# Mutating an antibody Fv against a DUF4754 domain-containing protein

The target was a DUF4754 domain-containing protein, or possibly one domain of it: MKKAYAVLINELLQQYHYKKENLNSAIATAEAVRQLSLNDYAFRLSIGMEGLASVARAAGDDVSADALESLVSLCNCGEIPSPVSLEHFSA

The starting design was an antibody Fv: VH: QITLKESGPTLVKPTQTLTLTCTVSGFRLLLYIVNWIRQPPGKALEWLGVIFITGQKIYNAAFMSRLTITKDNSKNQVVLTMNNMDPVDTATYYCARTDVEYFGFFFDYWGQGTLVTVSS VL: DIQMTQSPSSLSASVGDRVTITCKASQDINNYLAWYQQKPGKAPKLLIYDASNRFTGVPDRFSGSGYGTDFTFTISSLQPEDIATYFCQQYNSLPFTFGQGTKLEIK

In silico complex, binder last:
């Protein structure tokens, strides 16, 4: 995956984990509302990743597109990964 | 421009079923939460329920036995169905958007509302 | 259900005046409170969320404060276009509930 996509994905992943941790400590709203809000945010994340995969595919970057589609599959299974080091990604 | 617009019958008879359609534009219904809220004449607004991005619903317990909210993302439509209408259900009905980014159930954009009168 | 008691129910003020509206929750709602403006025949408009945060595009003459049960909405210098009804709303607990509104008029 090219570094530009990894930067965008990491911003989304950081926001998800920040919200998840802050929901556990901050919200007095009924547990169902909290969980459904977190599920909605995760779904929005997967839609964003699908969009980036489509952009990469249209640009002929099949390596990035395949990696992004794998992340979509993880998110749809409820496996939201932690942000990753950018040192391992190409420009 | 972000818009929500309620449409449906303005007059229903007691015991009939109300069906209202909220049509949205300027945003994708796939990415936002939609609520239904009503205001009886001269009274406070009442939150009726919500449909989440994933299609899950939560209803106000006072209405849950006769309330259904559904949506069609491809049509940009959210539908409220309320059974067994009574004159006390006379109100202006609104659909309103929540952005999950805030993780707070406040309503950033509202429709103009539609008055529903329940009388014989 | 959490009751939101809003006061006053109506008020009249002059252009340039400082206007204050209060909202009291029947139990602790932390800062999970929003303020709305509604003009006759128009859609409600979000002004303040999380008790004190102005929503995008809202003029800085509108402000909110409070925590727990007692909340205040302030217009620092009333303008003619501020004629409206103002509502508070809590989103701490289900069901989400509203104050009855404050009708603001210009003298």
């Amino acid at each position: 995956m090219k570094k530009a996509y990894a930067v965008l994905i990491n911003e989304l992943l950081q926001q998800y984990h920040y919200k998840k941790e802050n929901l556990n400590s901050a919200i007095a709203t009924a547990e169902a509302v909290r969980q459904l809000s977190l599920n909605d945010y995760a779904f929005r994340l997967s839609i964003g990743m699908e969009g980036l995969a489509s952009v990469a595919r249209a640009a002929g970057d099949d390596v990035s597109a395949d990696a992004l589609e794998s992340l979509v599959s993880l998110c749809n299974c409820g496996e939201i990964p932690s942000p990753v080091s950018l040192e391992h990604f190409s420009a | 421009q972000i818009t929500l617009k309620e449409s449906g019958p303005t007059l229903v008879k007691p015991t009939q079923t109300l069906t209202l359609t909220c049509t949205v534009s300027g945003f994708r219904l796939l990415l936002y939460i939609v609520n239904w809220i009503r205001q009886p004449p001269g009274k406070a607004l009442e939150w009726l329920g919500v449909i989440f991005i994933t299609g899950q619903k939560i209803y106000n317990a006072a209405f849950m036995s006769r309330l259904t909210i559904t949506k069609d993302n491809s049509k940009n439509q959210v539908v409220l169905t309320m059974n067994n209408m009574d004159p006390v259900d006379t109100a202006t009905y609104y659909c309103a958007r929540t952005d999950v980014e805030y993780f707070g159930f406040f309503f950033d954009y509202w429709g103009q509302g539609t008055l529903v009168t329940v009388s014989s | 259900d959490i009751q939101m008691t809003q006061s006053p129910s109506s008020l009249s003020a002059s252009v340039g005046d400082r206007v204050t509206i209060t909202c009291k929750a029947s139990q602790d709602i932390n800062n999970y409170l929003a303020w709305y403006q509604q003009k006759p025949g128009k859609a409600p408009k979000l002004l303040i969320y999380d008790a004190s945060n102005r929503f995008t595009g809202v003029p800085d003459r509108f402000s909110g404060s409070g925590y727990g049960t007692d909340f205040t909405f302030t217009i620092s210098s009333l303008q003619p276009e501020d004629i409206a009804t103002y509502f508070c709303q809590q989103y701490n607990s289900l069901p989400f509930t509203f104050g009855q509104g404050t009708k603001l008029e210009i003298k």

All structures and mutation effects came from computation, not experiment. Binder residues carry H: for the heavy chain or L: for the light chain, and target residues have no prefix. Numbering is sequential along each chain.

At the start, H:Leu30 and H:Leu31 of CDR-H1 together covered Phe43, Arg44 and Ile47. CDR-H2 lay along the helical residues Val33, Leu36, Asp40 and Phe43, with the backbones of H:Ile53 and H:Thr54 hydrogen bonded to Asp40. CDR-H3 reached Lys19, Ser37 and Tyr41, and its H:Asp99 formed a salt bridge with Arg44. The light chain met Ile27, Thr29, Ala30 and Val33.

## Step 1

The predicted effect of H:Phe52 to Lys and H:Phe103 to Tyr on binding was negative. H:Phe52 had rested against Val33, Leu36 and Asp40, and H:Phe103 against a patch including Lys19, Leu23 and Tyr41. The variant could not be placed reliably, so a penalty for burying lysine's charge was only a guess. The starting design was kept.

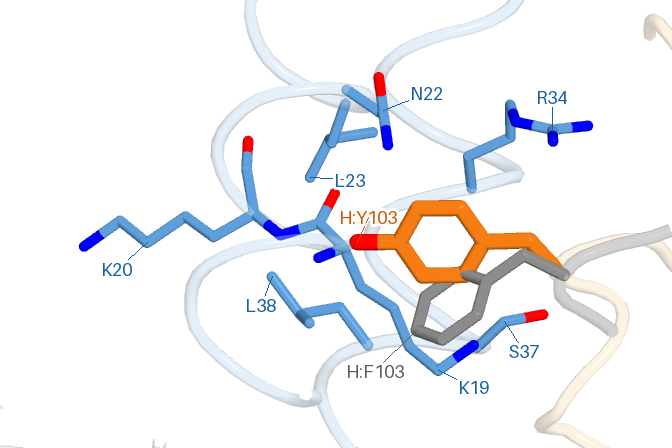
H:Phe103 to Tyr near Lys19, Leu23, Ser37 and Leu38, with the old side chain gray, the new one orange and target residues blue. Dashes in these pictures mark polar contacts in a single prediction; the text counts only contacts that most of the models share.

## Step 2

Incorporating H:Leu30 to Ile and L:Tyr32 to Phe was predicted not to alter affinity. Isoleucine held Ile47 but let go of Phe43, while the CDR-L1 ring still lay against Ile27 without its hydroxyl. Both conservative mutations seemed tolerable, but neither was carried forward.

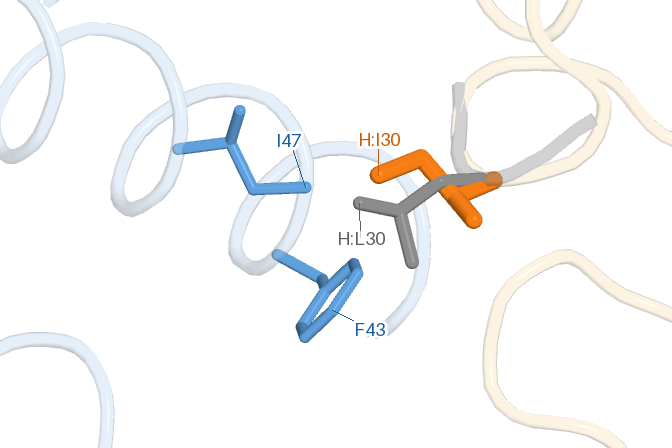
H:Leu30 to Ile beside Phe43 and Ile47.

## Step 3

With H:Leu30 to Arg and H:Gly55 to Asn, the binder was predicted to rank alongside the starting design. Arginine only grazed Phe43 and Ile47, and H:55 made no lasting contact in either form. The H:Leu31 backbone bond to Arg44 and the H:Phe52 contact with Val33 disappeared, perhaps offset by H:Ile53 reaching Arg44. The pair was set aside.

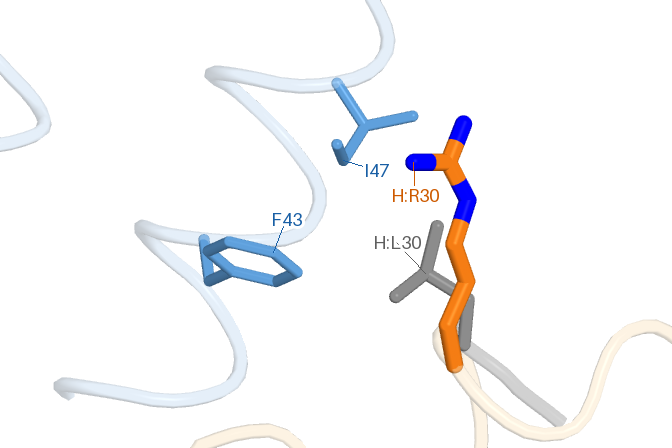
H:Leu30 to Arg beside Phe43 and Ile47.

## Step 4

For H:Ile53 to Met and H:Gln56 to Glu, both in CDR-H2, the predicted affinity flag pointed up. Methionine kept the backbone bond to Asp40 and the contacts with Asp40 and Phe43, and its longer, flexible chain also reached Arg44. Glutamate lay against Leu36 as glutamine had, while H:Phe52 lost Val33. The added reach may have helped, but the mutations were not tested separately. This became the best design so far.

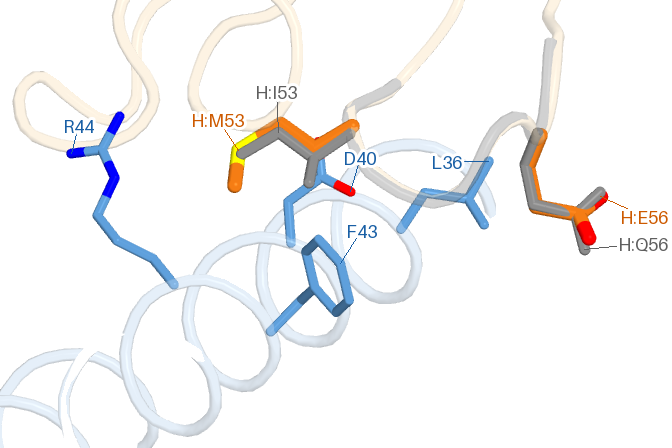
H:Ile53 to Met and H:Gln56 to Glu with Leu36, Asp40, Phe43 and Arg44.

## Step 5

As a variant of the best design so far, H:Val100 to Leu with H:Phe103 to Asp was modelled as a stronger binder. In CDR-H3, leucine retained Ser37 and Tyr41, extended to Asp40 and gained a backbone hydrogen bond to Tyr41. Aspartate traded ring contacts with Lys19, Leu23 and Tyr41 for a salt bridge to Lys19 and a hydrogen bond to Tyr41, both natural partners for a carboxylate.

Nearby, H:Thr54 met Asn39 and H:Glu56 hydrogen bonded to it. These gains apparently outweighed losing the H:Glu101 salt bridge to Lys19 and the H:Leu31 backbone bond to Arg44. Both mutations were carried forward.

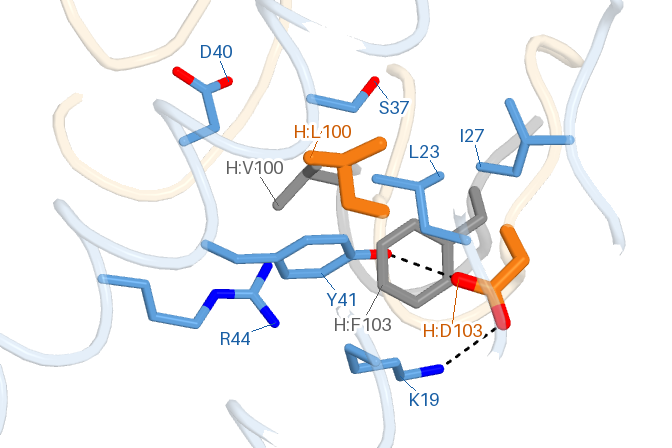
H:Val100 to Leu and H:Phe103 to Asp with Lys19, Ser37, Asp40 and Tyr41.

## Step 6

The computed effect of H:Met53 to Leu and H:Leu100 to Asn on binding was negative. Leucine reproduced methionine's contacts. Asparagine hydrogen bonded to Asp40 but gave up the packing against Ser37, Asp40 and Tyr41, plausibly a poor exchange. Elsewhere, the Lys19 salt bridge moved from H:Asp103 to H:Glu101. The step 5 design stayed.

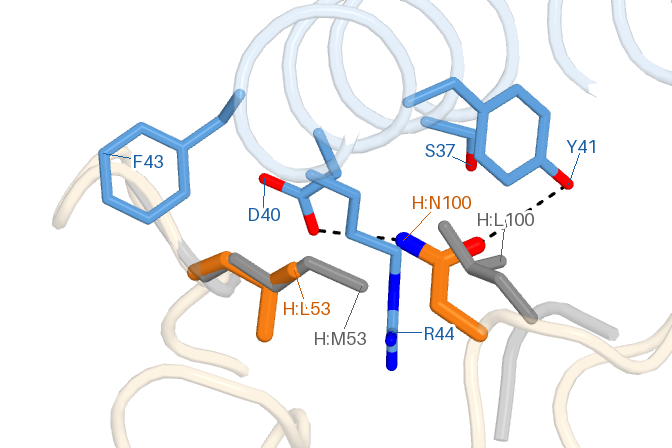
H:Leu100 to Asn and H:Met53 to Leu with Ser37, Asp40, Tyr41 and Phe43.

## Step 7

Incorporating H:Leu31 to Asp and L:Tyr91 to Gln was expected to reduce affinity sharply. Aspartate made a backbone bond to Arg44 but lost leucine's packing against Arg44 and Ile47. H:Leu30 also left Ile47, and H:Asp103 lost its bond to Tyr41. In CDR-L3, only a faint contact with Ala28 vanished, so uncovering the hydrophobic Ile47 seemed the likelier cause. Neither mutation was kept.

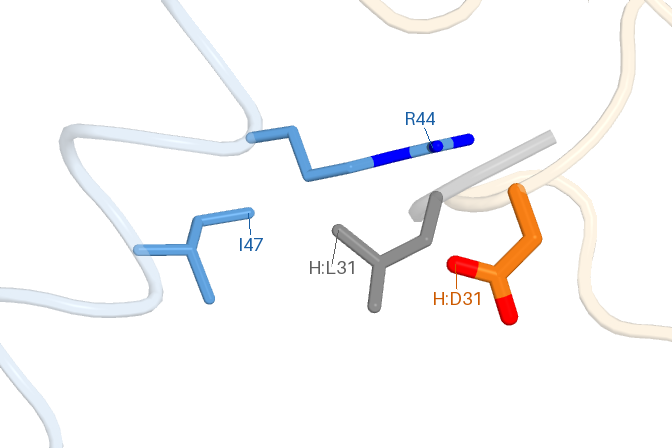
H:Leu31 to Asp beside Arg44 and Ile47.

## Step 8

With H:Arg28 to Trp and H:Glu101 to Val, the binder was predicted to rank far below the best design so far. Neither residue at H:28 engaged the target consistently. Valine preserved the backbone bond to Lys19 but could not replace glutamate's salt bridge to Arg44, suggesting that this charge pair mattered. The variant was dropped.

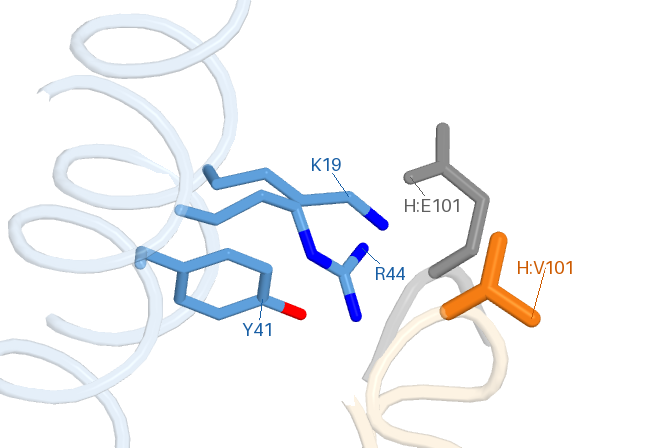
H:Glu101 to Val with Lys19, Tyr41 and Arg44.

## Step 9

The predicted affinity of the variant with H:Ile58 to Phe and L:Tyr32 to Ala ranked below that of the best design so far. Isoleucine had spanned Ala32, Val33 and Leu36, whereas the rigid ring reached only Ala32, perhaps a mismatch of shape. Alanine removed the hydrogen bond that L:Tyr32 by then made to the Ala26 backbone. Both were discarded.

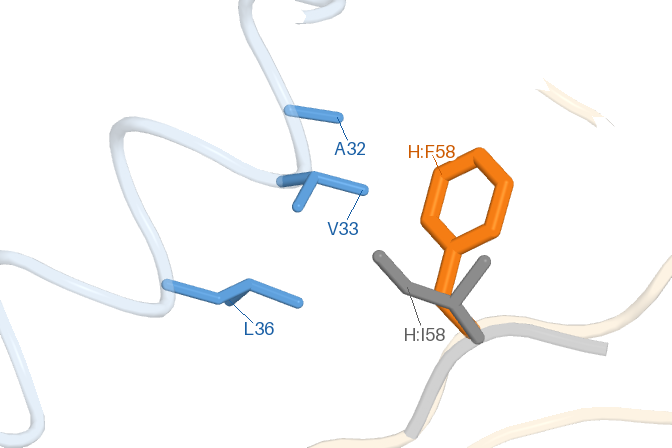
H:Ile58 to Phe with Ala32, Val33 and Leu36.

## Step 10

For H:Phe52 to Trp and L:Leu94 to Val, the predicted affinity flag pointed down. Tryptophan added Val33 to the contacts with Leu36, Ser37 and Asp40, but the shorter valine lost Ala30 and only brushed Val33. The Asn39 contacts and the H:Leu100 backbone bond to Tyr41 also disappeared, possibly because the larger ring displaced its neighbours. The pair was not retained.

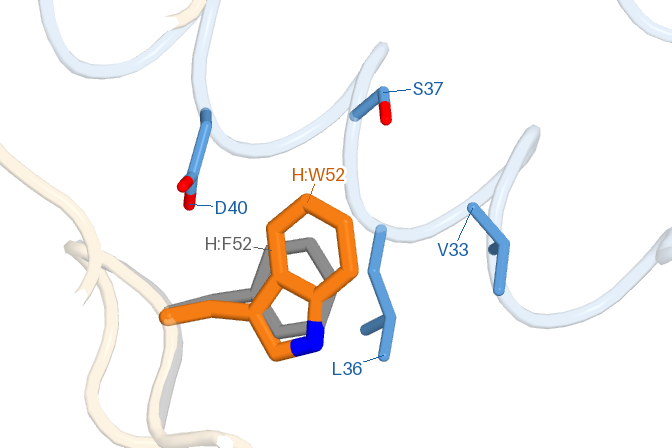
H:Phe52 to Trp with Val33, Leu36, Ser37 and Asp40.

## Step 11

As a variant of the best design so far, H:Leu30 to Asp with L:Tyr32 to Phe was modelled as a much weaker binder. Aspartate scarcely reached Phe43 and Ile47, while phenylalanine leaned on Ala26 without the hydrogen bond. The same light-chain mutation had seemed harmless in step 2, which cast suspicion on aspartate. Since arginine had been tolerated at H:30, a short, negative side chain may have been especially unsuited to this hydrophobic patch. The variant was dropped.

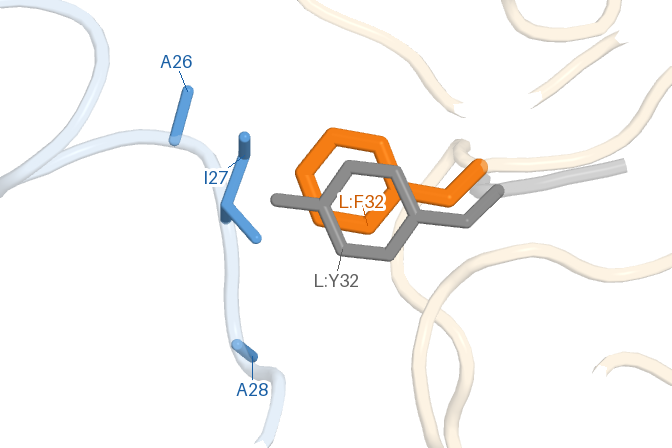
L:Tyr32 to Phe beside Ala26, Ile27 and Ala28.

## Step 12

The prediction flagged H:Asp103 to Leu with L:Ser93 to Tyr as a possible no-op for affinity. Leucine replaced the polar bonds to Lys19 and Tyr41 with packing against Asn22, Leu23 and Tyr41, and H:Glu101 took over the Lys19 salt bridge. Tyrosine lost serine's marginal contact with Thr29. The exchanges appeared to balance, and the step 5 design stayed.

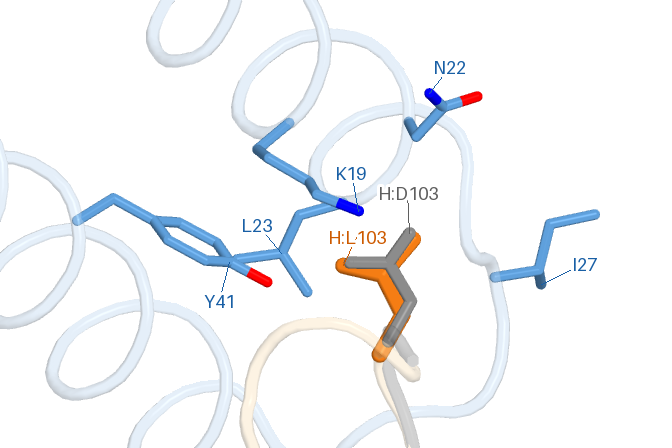
H:Asp103 to Leu with Lys19, Asn22, Leu23 and Tyr41.

## Step 13

The predicted effect of H:Phe52 to Tyr and H:Leu100 to Arg on binding was strongly negative. Both original side chains had pressed against Ser37 and Asp40. An extra hydroxyl and a long, charged chain may have crowded this region, but no dependable model of the complex emerged to show it. Neither was kept.

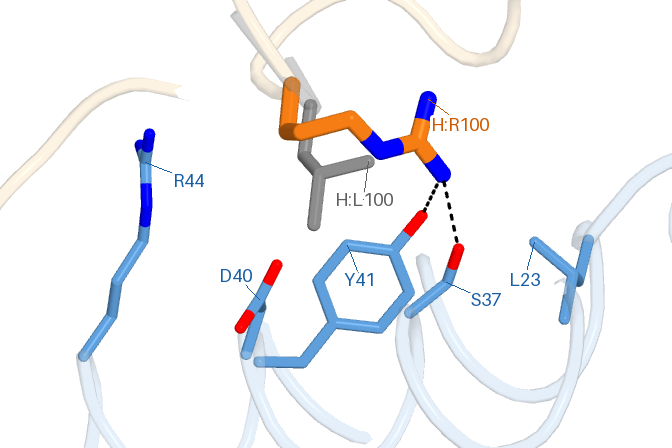
H:Leu100 to Arg with Ser37, Asp40, Tyr41 and Arg44.

## Step 14

Incorporating H:Leu30 to Thr and H:Thr54 to Ser was expected to reduce affinity greatly. Leucine had covered Phe43 and Ile47, and H:Thr54 had touched Asn39 and Phe43. Both mutations trimmed nonpolar surface near Phe43, although the variant's placement was too uncertain to confirm that explanation. It was discarded.

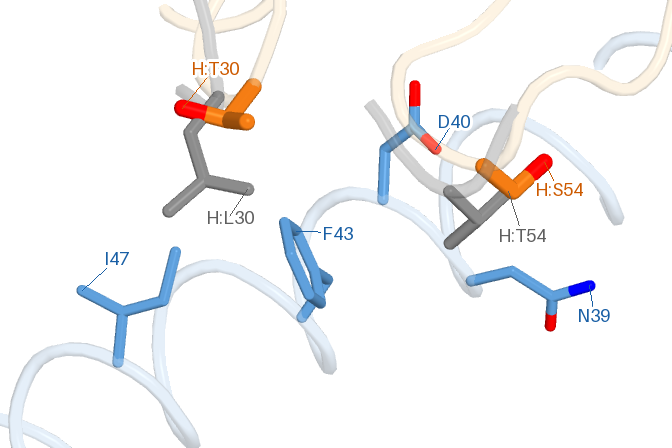
H:Thr54 to Ser and H:Leu30 to Thr with Asn39, Asp40, Phe43 and Ile47.

## Step 15

With H:Leu31 to Gln and H:Glu56 to Phe, the binder was predicted to rank far below the best design so far. No trustworthy pose was found, leaving the new contacts unknown. Glutamine put a polar group where leucine had met Arg44 and Ile47, and phenylalanine could not supply glutamate's hydrogen bond to Asn39. Either might have hurt, and both were dropped.

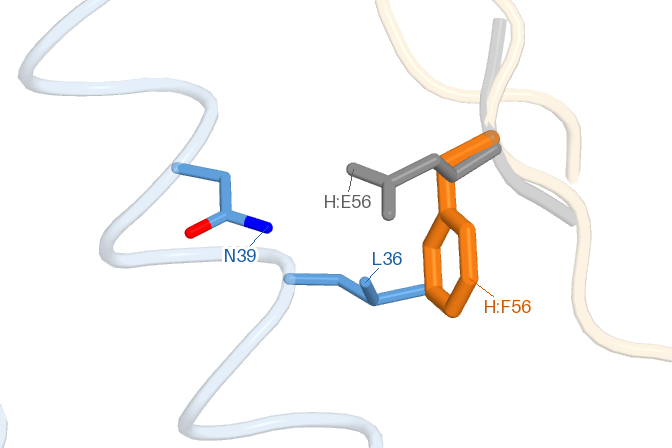
H:Glu56 to Phe, laid onto the earlier design's pose, beside Leu36 and Asn39.

## Step 16

For H:Met53 to Ala and H:Phe105 to Met, the computed affinity flag pointed down. Alanine kept the backbone bond to Asp40 but lost the packing against Asp40, Phe43 and Arg44, while H:105 still met Val33. New Asp40 contacts from H:Thr54 apparently did not make up for this and for the broken H:Glu101 salt bridge to Arg44. The pair was set aside.

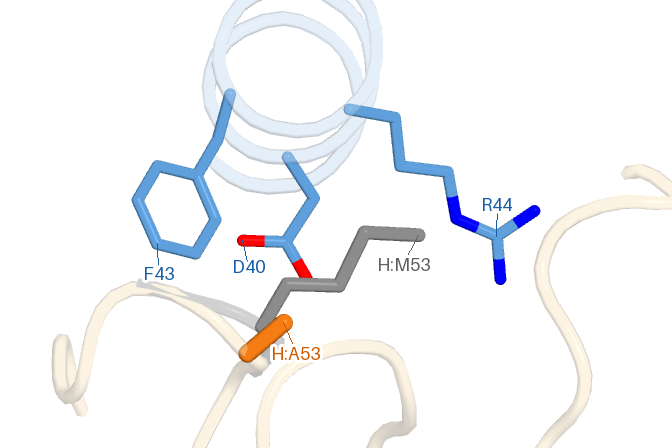
H:Met53 to Ala with Asp40, Phe43 and Arg44.

## Step 17

As a variant of the best design so far, H:Ile58 to Leu with L:Tyr32 to Val was modelled as a stronger binder. Leucine covered Ala32, Val33 and Leu36 just as isoleucine had, and valine lost the bond to the Ala26 backbone without replacing it. The contacts did not explain the gain, though they suggested that bond was dispensable. Both mutations were kept.

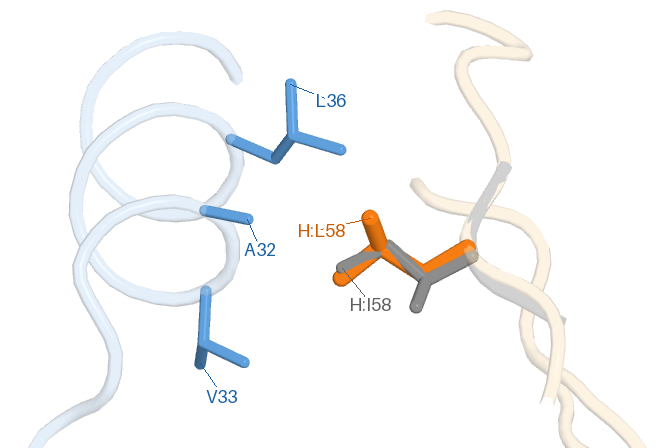
H:Ile58 to Leu with Ala32, Val33 and Leu36.

## The final design

The step 17 design was the best overall: VH: QITLKESGPTLVKPTQTLTLTCTVSGFRLLLYIVNWIRQPPGKALEWLGVIFMTGEKLYNAAFMSRLTITKDNSKNQVVLTMNNMDPVDTATYYCARTDLEYDGFFFDYWGQGTLVTVSS VL: DIQMTQSPSSLSASVGDRVTITCKASQDINNVLAWYQQKPGKAPKLLIYDASNRFTGVPDRFSGSGYGTDFTFTISSLQPEDIATYFCQQYNSLPFTFGQGTKLEIK

It carried H:Ile53 to Met, H:Gln56 to Glu, H:Ile58 to Leu, H:Val100 to Leu, H:Phe103 to Asp and L:Tyr32 to Val. Its predicted binding ranked far above that of the start, with moderate confidence in the modelled interface.

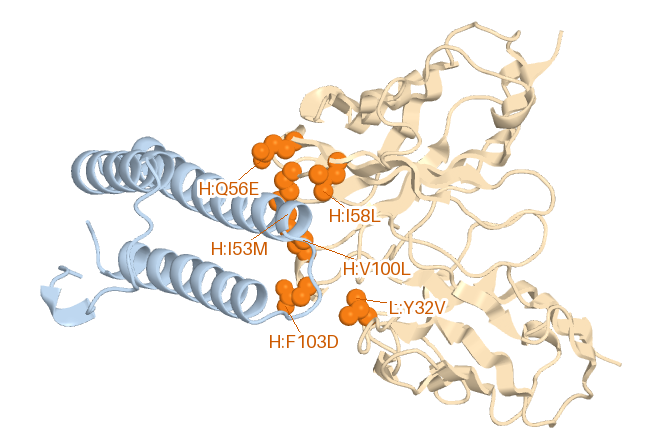
The final complex, with the target pale blue, the binder pale orange and side chains that differ from the start as orange spheres.

## What this target wants from a binder

Because mutations came in pairs, preferences at single positions remained inferences. The predictions favored a mainly heavy-chain interface with hydrophobic cover along the helical surface from Ala32 to Ile47. H:Phe52 and H:Leu100 sat against Ser37 and Asp40, while H:Met53 and H:Thr54 covered Phe43 and held Asp40 through their backbones. H:Leu58, H:Phe105 and L:Leu94 gathered around Val33, and H:Leu30 reached Ile47.

Around that core, the predictions favored acidic side chains with defined partners: H:Glu56 with Asn39, H:Glu101 with Arg44, and H:Asp103 with Lys19 and Tyr41. Leucine appeared to serve about as well at H:103, and L:32 needed no aromatic ring.

The predictions disfavored variants with short polar residues at H:30, polar replacements at H:31 or H:100, or hydrophobic replacements for H:Glu56 or H:Glu101. They also argued against replacing H:Phe52, putting a ring at H:58, or shrinking the side chains at H:53, H:54 and L:94.